Engineer: The target is a cytosolic fatty-acid binding domain protein from the butterfly family Pieridae, possibly just one domain of it.

Its sequence is: MDFLGKIYKLDRSENFEEFLASLNLPEDKIAQIKIKTSQTLTKEGDNYVLTTILPDGKKEMKFQSGVEFDEKVSPEVTAKTTFTVSGNKVTQKQTFDDGKTINYVREFTADTLKVTLTSSFWDGTAVRYYVAE

The starting minibinder, 63 residues long, is: MYIDLKGMSKAELYERARQLVDWVYDVFQEAKNGGEEAKTEAVEALEYARVRLIEIAAELKEQ

This is the structural model for those sequences.
């Protein structure tokens, strides 16, 4: 698919501030989440790499579709995370030690990436829109 | 989003610190004549960089 290897830069969001408020985290933790980023998805055989581009470097998450792994979300928090790839749609489910979940649905086109966020602990839906560079 | 600093070399840690400082400088240059959104983004950049620089300094001290 022609969306692999493209850099998608955050453009705008809907309800993201409300989602952040639902997390009940200190401002310094929220600042780490709020920062504008870019994302790239690449594939090497059965392995995918979702790369997030940050001001101070890159974070790579390597995964196989449907295979659970431990995702270190912060120095103190690890999630059980599964990505599922179906065509241009990539879902991510994080399950935390307290049973809470966060779900991300990434929908890629040649020009856009739409990321829809839902959770077990907040009734709303947040959306982040990215555009290809 | 979180980058784990454990296992990074001194050279990598120094480069990340430099990137953060340069980035904050650039954001403030853009905010110089910007509106409320640009001002808010500049403050958010400072908050992000402050936390990351403290973590980098701590990791450098452990090496």
């Amino acid at each position: 698919m022609d969306f692999l290897g493209k850099i998608y830069k955050l453009d705008r969001s809907e309800n993201f501030e409300e989602f952040l408020a639902s997390l009940n985290l200190p401002e310094d933790k929220i600042a780490q989440i709020k920062i504008k980023t870019s994302q790239t998805l690449t594939k090497e055989g059965d392995n995918y790499v979702l790369t997030t581009i940050l001001p101070d470097g890159k974070k790579e998450m390597k995964f196989q579709s449907g295979v659970e792994f431990d995702e270190k979300v912060s120095p103190e928090v690890t999630a059980k995370t599964t990505f599922t790839v179906s065509g241009n749609k990539v879902t991510q489910k994080q399950t935390f030690d307290d049973g809470k979940t966060i779900n991300y649905v990434r929908e890629f086109t040649a020009d856009t990436l739409k990321v829809t966020l839902t959770s077990s602990f907040w009734d709303g839906t947040a959306v982040r829109y990215y555009v290809a560079e | 989003m979180y980058i784990d600093l454990k296992g990074m070399s001194k050279a990598e840690l120094y480069e990340r610190a430099r990137q953060l400082v340069d980035w904050v400088y650039d954001v403030f240059q853009e905010a110089k004549n910007g509106g409320e959104e640009a001002k808010t983004e500049a403050v958010e950049a400072l908050e992000y960089a402050r936390v990351r620089l403290i973590e980098i300094a701590a990791e450098l001290k452990e090496q």

Where do they meet?

Analyst: The target's site spans a helical stretch around Asp28 and Gln32, loops bearing Ile35, Lys36, Pro55 and Asp56, and nearby strands. All structures and binding outcomes here are computed, with no experimental measurement behind them.

Engineer: Each candidate carries binder substitutions and is compared with the incumbent, the best design so far. Assume p.Arg16Tyr is introduced. Is binding predicted to drop?

Analyst: Yes, it is predicted to drop sharply. Arg16, in the binder's first helix, hydrogen-bonds to the backbone of target Asp56. The candidate has no reliable placement on the target, so I can only infer that a flexible, positive side chain suits this acidic spot better than a bulky ring.

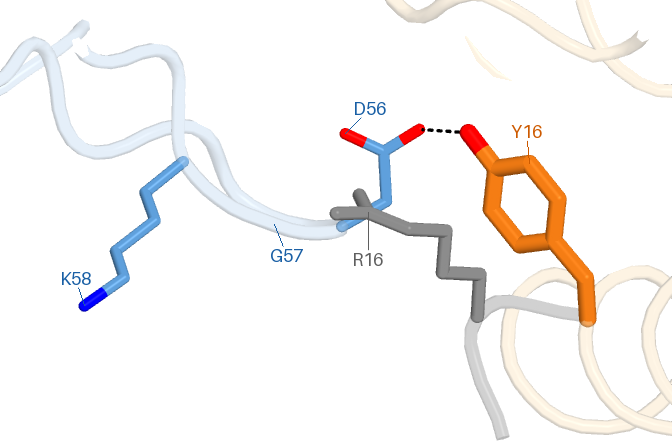
The p.Arg16Tyr substitution, with the old side chain gray, the new one orange, and target Asp56, Gly57 and Lys58 blue. Here and below, any dashes link polar atoms that lie close in one sampled model; the text goes by what most predictions agree on, which may be fewer bonds.

Engineer: Does p.Tyr48Ile reduce binding?

Analyst: Yes, it greatly reduces predicted binding. From the binder's second helix, Tyr48 lies against target Gln32, Ile35 and Pro55 and hydrogen-bonds to Asp56. Isoleucine lacks both ring and hydroxyl, a plausible cause, though this complex is too uncertain to describe.

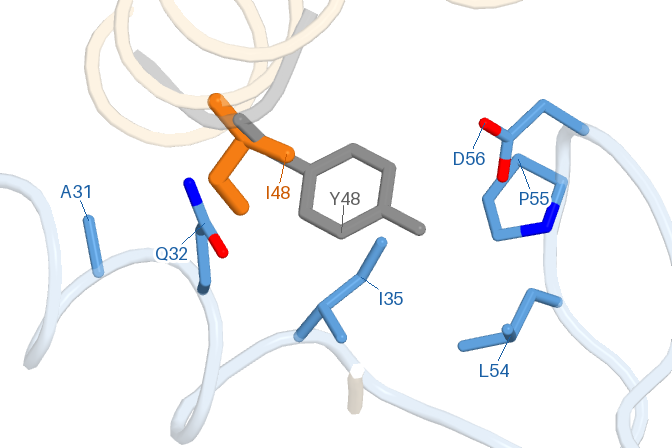
The p.Tyr48Ile substitution beside target Gln32, Ile35, Pro55 and Asp56.

Engineer: Does the p.Trp23His candidate lose affinity?

Analyst: No, it gains predicted affinity and becomes the incumbent. In the first helix, tryptophan touches target Ile35 and Pro55, while histidine keeps only Pro55. Binder Glu41 also gains packing against target Lys36, so the smaller ring may let nearby surfaces fit better.

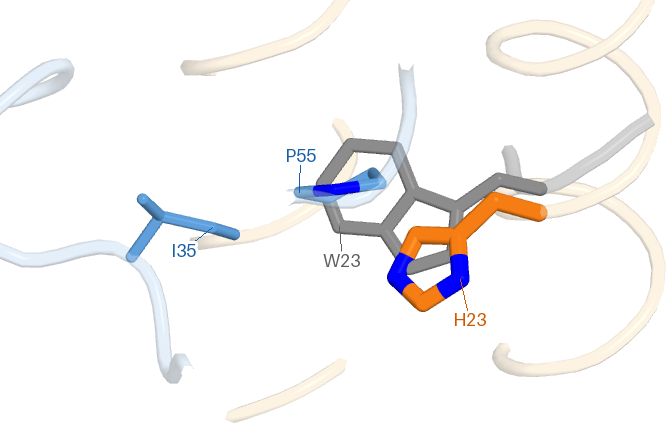
The p.Trp23His substitution beside target Ile35 and Pro55.

Engineer: Suppose I say p.Gln19Lys would impair recognition of the target. True?

Analyst: Not true; recognition is predicted to improve, and Lys19 is carried forward. Both side chains reach from the first helix to target Asp56, whose negative charge probably favors lysine. Binder Arg16 gains a salt bridge to that aspartate and binder Met1 a backbone hydrogen bond with target Gln32, while binder Ile3 leaves target Asp56 and Gly57.

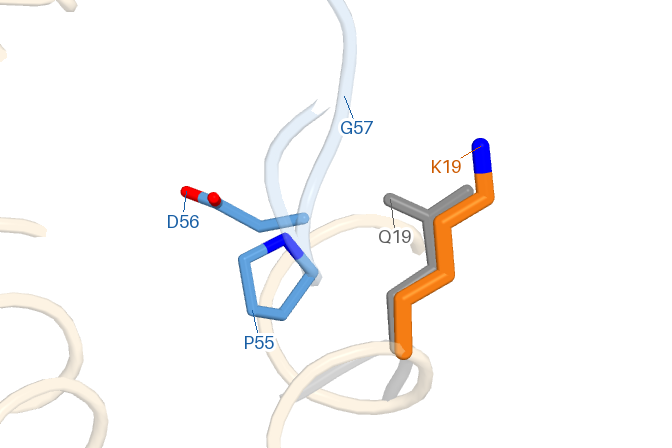
The p.Gln19Lys substitution beside target Pro55, Asp56 and Gly57.

Engineer: Is p.Ala45His with p.Arg50Gln an improvement over the incumbent?

Analyst: No, it's predicted to be a large step backward. In the second helix, His45 rests against target Ile35, which alanine only grazes, but Gln50 gives up arginine's salt bridge to target Asp28. Losing that charge pair could explain it, though neither substitution appears alone.

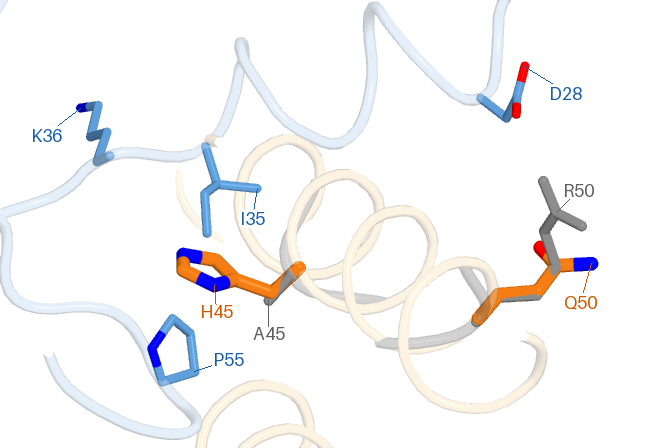
The p.Ala45His and p.Arg50Gln substitutions beside target Asp28, Ile35, Lys36 and Pro55.

Engineer: Keep or toss p.Glu41Tyr, binding-wise?

Analyst: Either. Predicted binding is about the same, so the incumbent stays. This second-helix glutamate forms a salt bridge with target Lys36, whereas tyrosine lies against both Lys36 and Ile35. The added packing may offset the lost attraction.

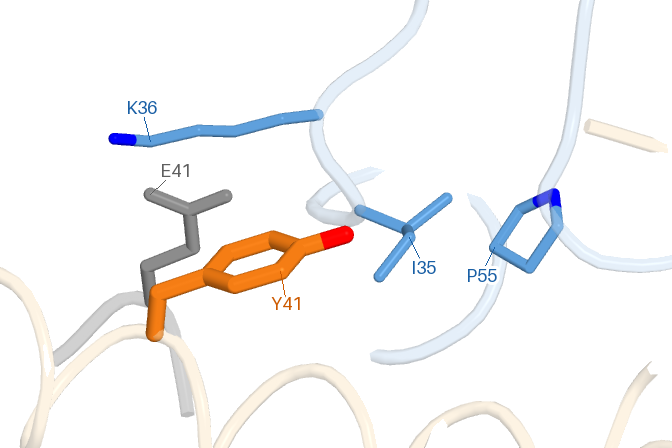
The p.Glu41Tyr substitution beside target Ile35, Lys36 and Pro55.

Engineer: Assume p.Glu44Gln is introduced. Is binding predicted to drop?

Analyst: No, it's predicted to stay level, and Glu44 remains. In the second helix, it touches target Lys34 but sits near the like charge of target Glu17. Glutamine removes that repulsion yet only brushes target Lys34 and Ile35, so the effects may cancel.

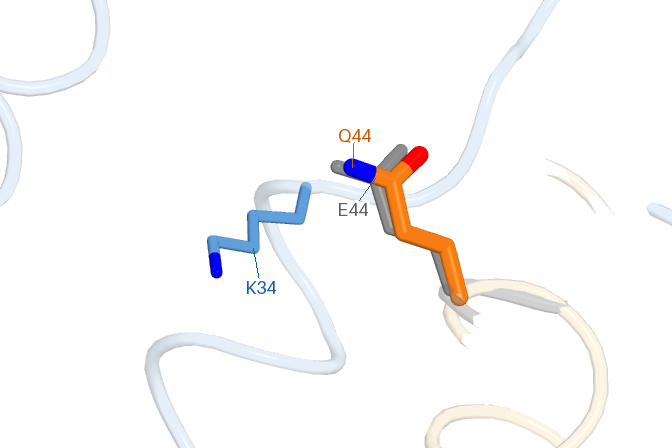
The p.Glu44Gln substitution beside target Lys34.

Engineer: Do p.Tyr2Asp and p.Val51Thr together reduce binding?

Analyst: Yes, modelled binding falls steeply. Tyr2, in the binder's opening loop, covers target Lys72 through Pro75 and makes a backbone hydrogen bond to Lys59. Aspartate retains only target Ser74 and Pro75. In the second helix, Thr51 scarcely reaches target Asp28 and Gln32, where valine fits closely. Either loss could matter, and a new salt bridge from binder Asp4 to target Lys72 apparently cannot compensate.

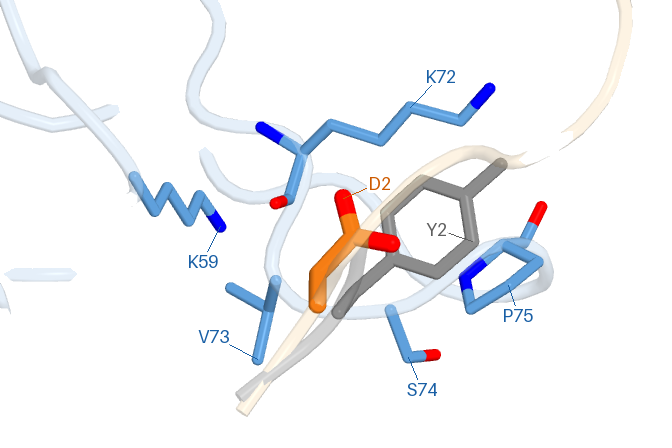
The p.Tyr2Asp substitution beside target Lys59 and Lys72 through Pro75.

Engineer: Does the p.Glu55Tyr candidate lose affinity?

Analyst: No, predicted affinity is preserved, and the incumbent stands. This second-helix position trades a hydrogen bond to target Gln32 for one to Asp28. Binder Ile3 gains packing while binder Met1 and Arg16 lose interactions, which suggests an even exchange.

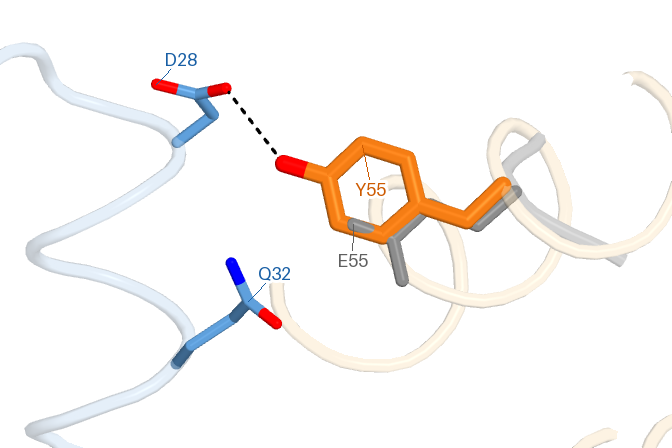
The p.Glu55Tyr substitution beside target Asp28 and Gln32.

Engineer: Combining p.Glu44Phe with p.Arg52His would impair recognition. True?

Analyst: True, recognition is predicted to suffer badly. Phe44 touches target Lys34, as glutamate does. His52, also in the second helix, keeps arginine's hydrogen bond to target Gln32 but loses its salt bridge to Asp56. Binder Met1 and Glu55 lose their hydrogen bonds to target Gln32 too. This pair alone cannot show which substitution is responsible.

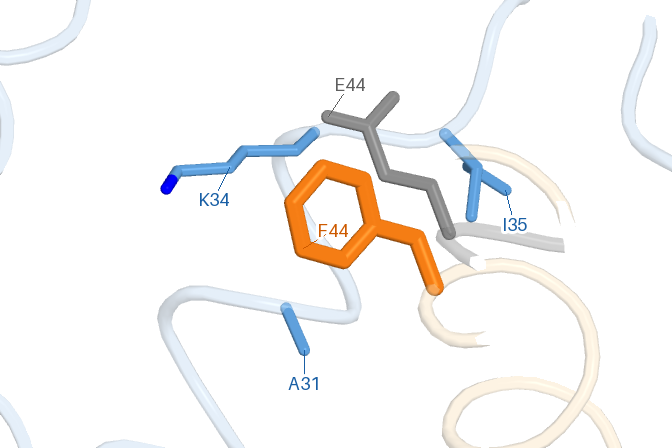
The p.Glu44Phe substitution beside target Ala31, Lys34 and Ile35.

Engineer: Is p.Ile3Trp with p.Tyr48Phe an improvement over the incumbent?

Analyst: No, the prediction is a big step backward. Trp3, in the opening loop, keeps contact with target Leu54 and adds Lys59. Phe48 retains most of tyrosine's packing and gains a backbone hydrogen bond to target Gln32, but no longer touches or hydrogen-bonds to Asp56. I suspect the missing hydroxyl, although the bulky tryptophan may contribute.

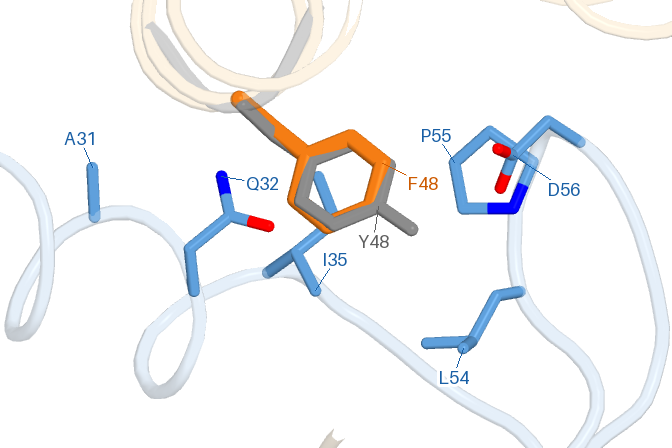
The p.Tyr48Phe substitution beside target Gln32, Ile35, Pro55 and Asp56.

Engineer: And p.Arg52Asn: keep or toss?

Analyst: Either. Computed binding is essentially unaffected, and Arg52 stays. Asparagine preserves the hydrogen bond to target Gln32 without the salt bridge to Asp56. That bridge therefore seems dispensable here, perhaps helped by one forming between binder Asp4 and target Lys72.

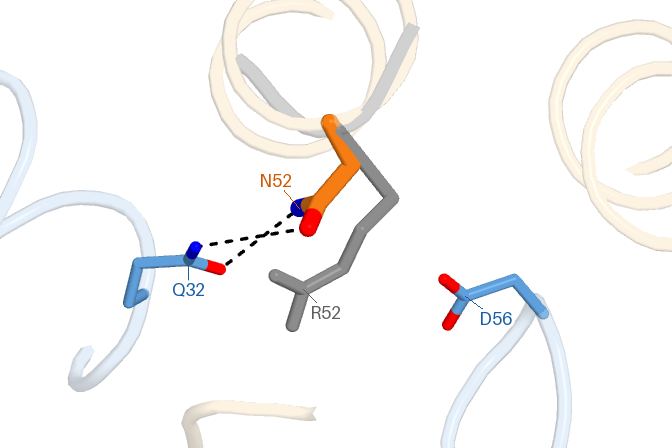
The p.Arg52Asn substitution beside target Gln32 and Asp56.

Engineer: If p.Val51Leu is introduced, is binding predicted to drop?

Analyst: Yes, it's predicted to drop. Valine nestles against target Asp28 and Gln32, while leucine holds only Asp28, and binder Glu44 loses touch with target Lys34. The longer side chain may nudge the second helix out of place.

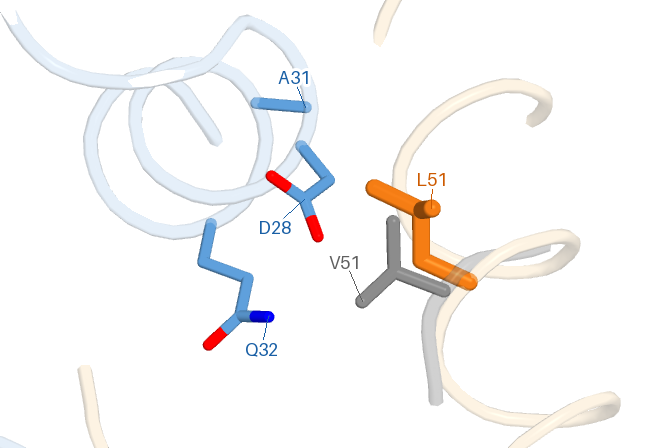
The p.Val51Leu substitution beside target Asp28, Ala31 and Gln32.

Engineer: Does p.Tyr48His reduce binding?

Analyst: Yes, it reduces predicted binding. Histidine still meets target Gln32, Ile35 and Pro55 and adds a backbone hydrogen bond to Gln32, but loses Asp56. With no accompanying substitution, this strengthens the inference that tyrosine's reach to that aspartate matters.

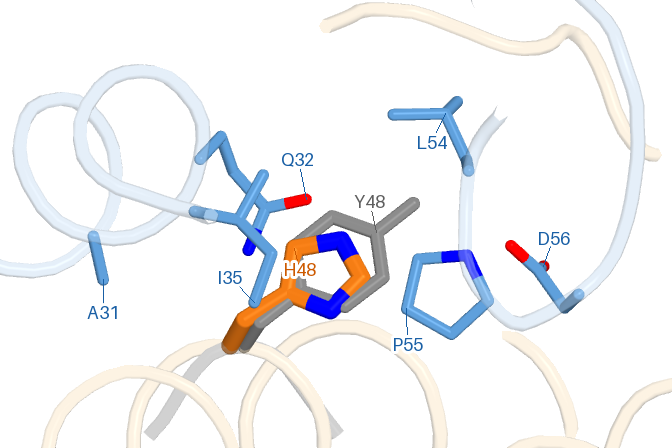
The p.Tyr48His substitution beside target Gln32, Ile35, Pro55 and Asp56.

Engineer: Does the candidate with p.Ile3Val and p.Val27Ser lose affinity?

Analyst: No, it's predicted to gain affinity, and both substitutions enter the incumbent. Ile3 rests on target Leu54, whereas Val3 only skims Leu54 and Lys59. Binder position 27, in the first helix, has no lasting target contact either way, and binder Arg16 loses its hydrogen bond to the backbone of target Asp56. These contacts don't explain the gain, and neither substitution can be credited alone.

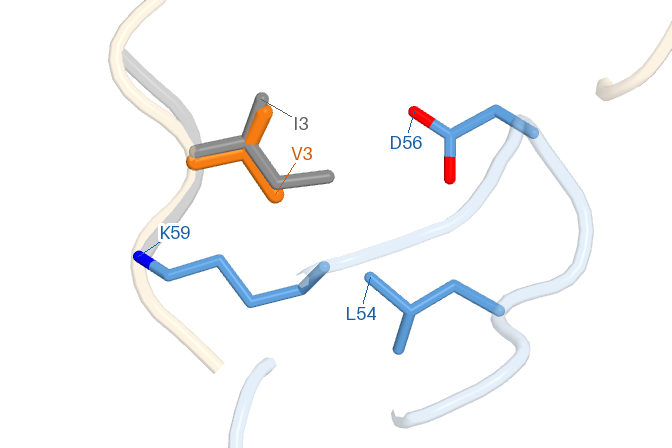
The p.Ile3Val substitution beside target Leu54, Asp56 and Lys59.

Engineer: Introducing p.Val51Asp would impair recognition. True?

Analyst: True, predicted recognition is severely impaired. Valine's packing against target Asp28 and Gln32 gives way to a negative charge beside Asp28. Repulsion probably unsettles the wider interface, since binder Arg50 and Arg52 lose their salt bridges and binder Met1 its backbone hydrogen bond.

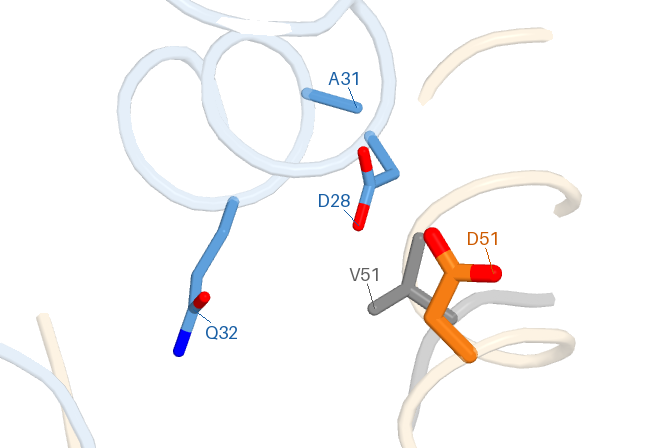
The p.Val51Asp substitution beside target Asp28, Ala31 and Gln32.

Engineer: Is p.Lys19Glu an improvement over the incumbent?

Analyst: No, it's a major step backward in modelled binding. Lysine lies against target Asp56, but glutamate makes only glancing contact with that loop, and binder Met1 and Tyr2 lose their backbone hydrogen bonds. Charge is the likely reason, as lysine outperforms both neutral glutamine and negative glutamate here.

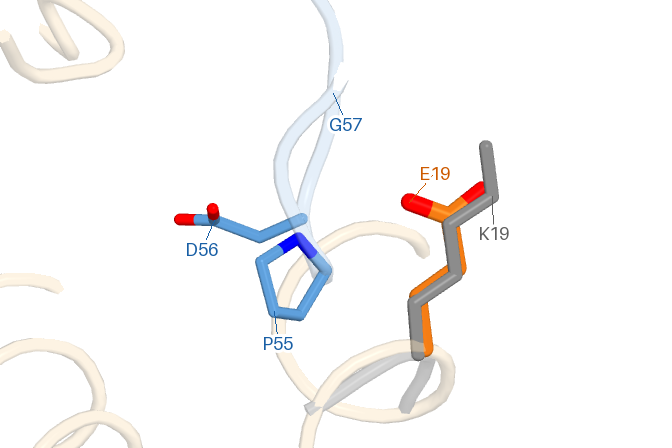
The p.Lys19Glu substitution beside target Pro55, Asp56 and Gly57.

Engineer: Keep or toss p.Arg52His?

Analyst: Toss; predicted binding worsens greatly. Arginine's salt bridge to target Asp56 is replaced by packing against Gln32. Asparagine also loses that bridge, without penalty in an earlier incumbent, so the loss is an incomplete explanation. The histidine ring may fit poorly, which would also agree with its result alongside p.Glu44Phe.

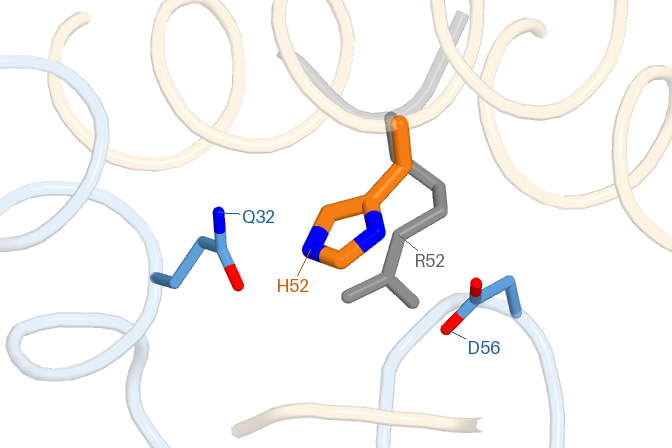
The p.Arg52His substitution beside target Gln32 and Asp56.

Engineer: Assume p.His23Lys and p.Tyr48Ala are introduced together. Is binding predicted to drop?

Analyst: Yes, it's predicted to drop a long way. Lys23 touches target Pro55, as histidine does. Ala48 keeps target Ile35 and gains a backbone hydrogen bond to Gln32, but loses tyrosine's other packing and its bond to Asp56. That fits the other results at binder position 48, though lysine's share is unknown.

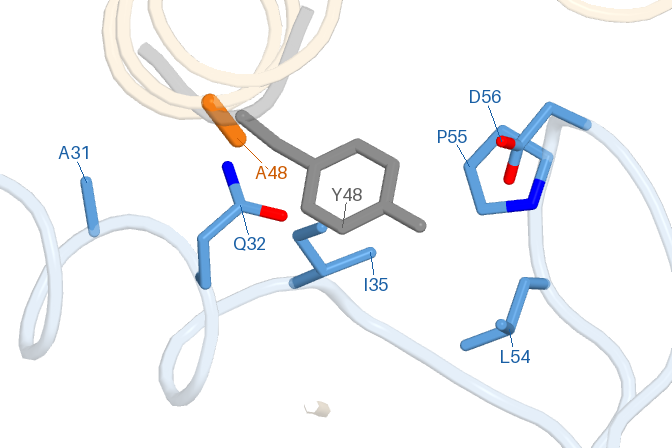
The p.Tyr48Ala substitution beside target Gln32, Ile35, Pro55 and Asp56.

Engineer: Which design is best overall?

Analyst: The one carrying p.Ile3Val, p.Gln19Lys, p.Trp23His and p.Val27Ser. It is predicted to bind far better than the starting design, with a confidently modelled interface.

Its sequence is: MYVDLKGMSKAELYERARKLVDHVYDSFQEAKNGGEEAKTEAVEALEYARVRLIEIAAELKEQ

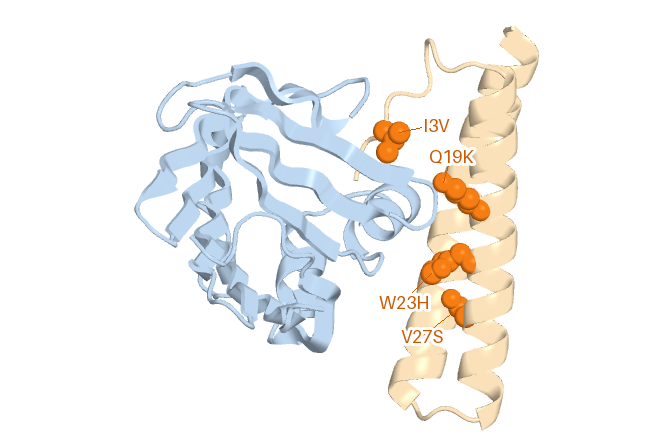
The whole final complex, with the target pale blue, the binder pale orange, and side chains that differ from the start as orange spheres.

Engineer: So what does this target want from a binder?

Analyst: The predictions favor surrounding target Asp56 with positive charge and hydrogen-bond donors, supplied by binder Arg16, Lys19 and Tyr48, with Leu20 packed alongside. Tyrosine at 48 also spans target Gln32, Ile35 and Pro55, and every candidate replacing it fares worse.

Near target Asp28, they favor a compact nonpolar valine at binder position 51 and probably arginine at 50. Against target Pro55, binder position 23 does better with histidine than tryptophan. Binder Met1 and Tyr2 add backbone hydrogen bonds and packing along the target's strands, though neither is changed in isolation. There is some freedom at binder positions 41, 44 and 55, and 52 accepts arginine or asparagine.

In the binder, the predictions argue against negative charge at 19 or 51, the longer leucine at 51, tyrosine at 16, histidine at 52, and giving up Tyr48.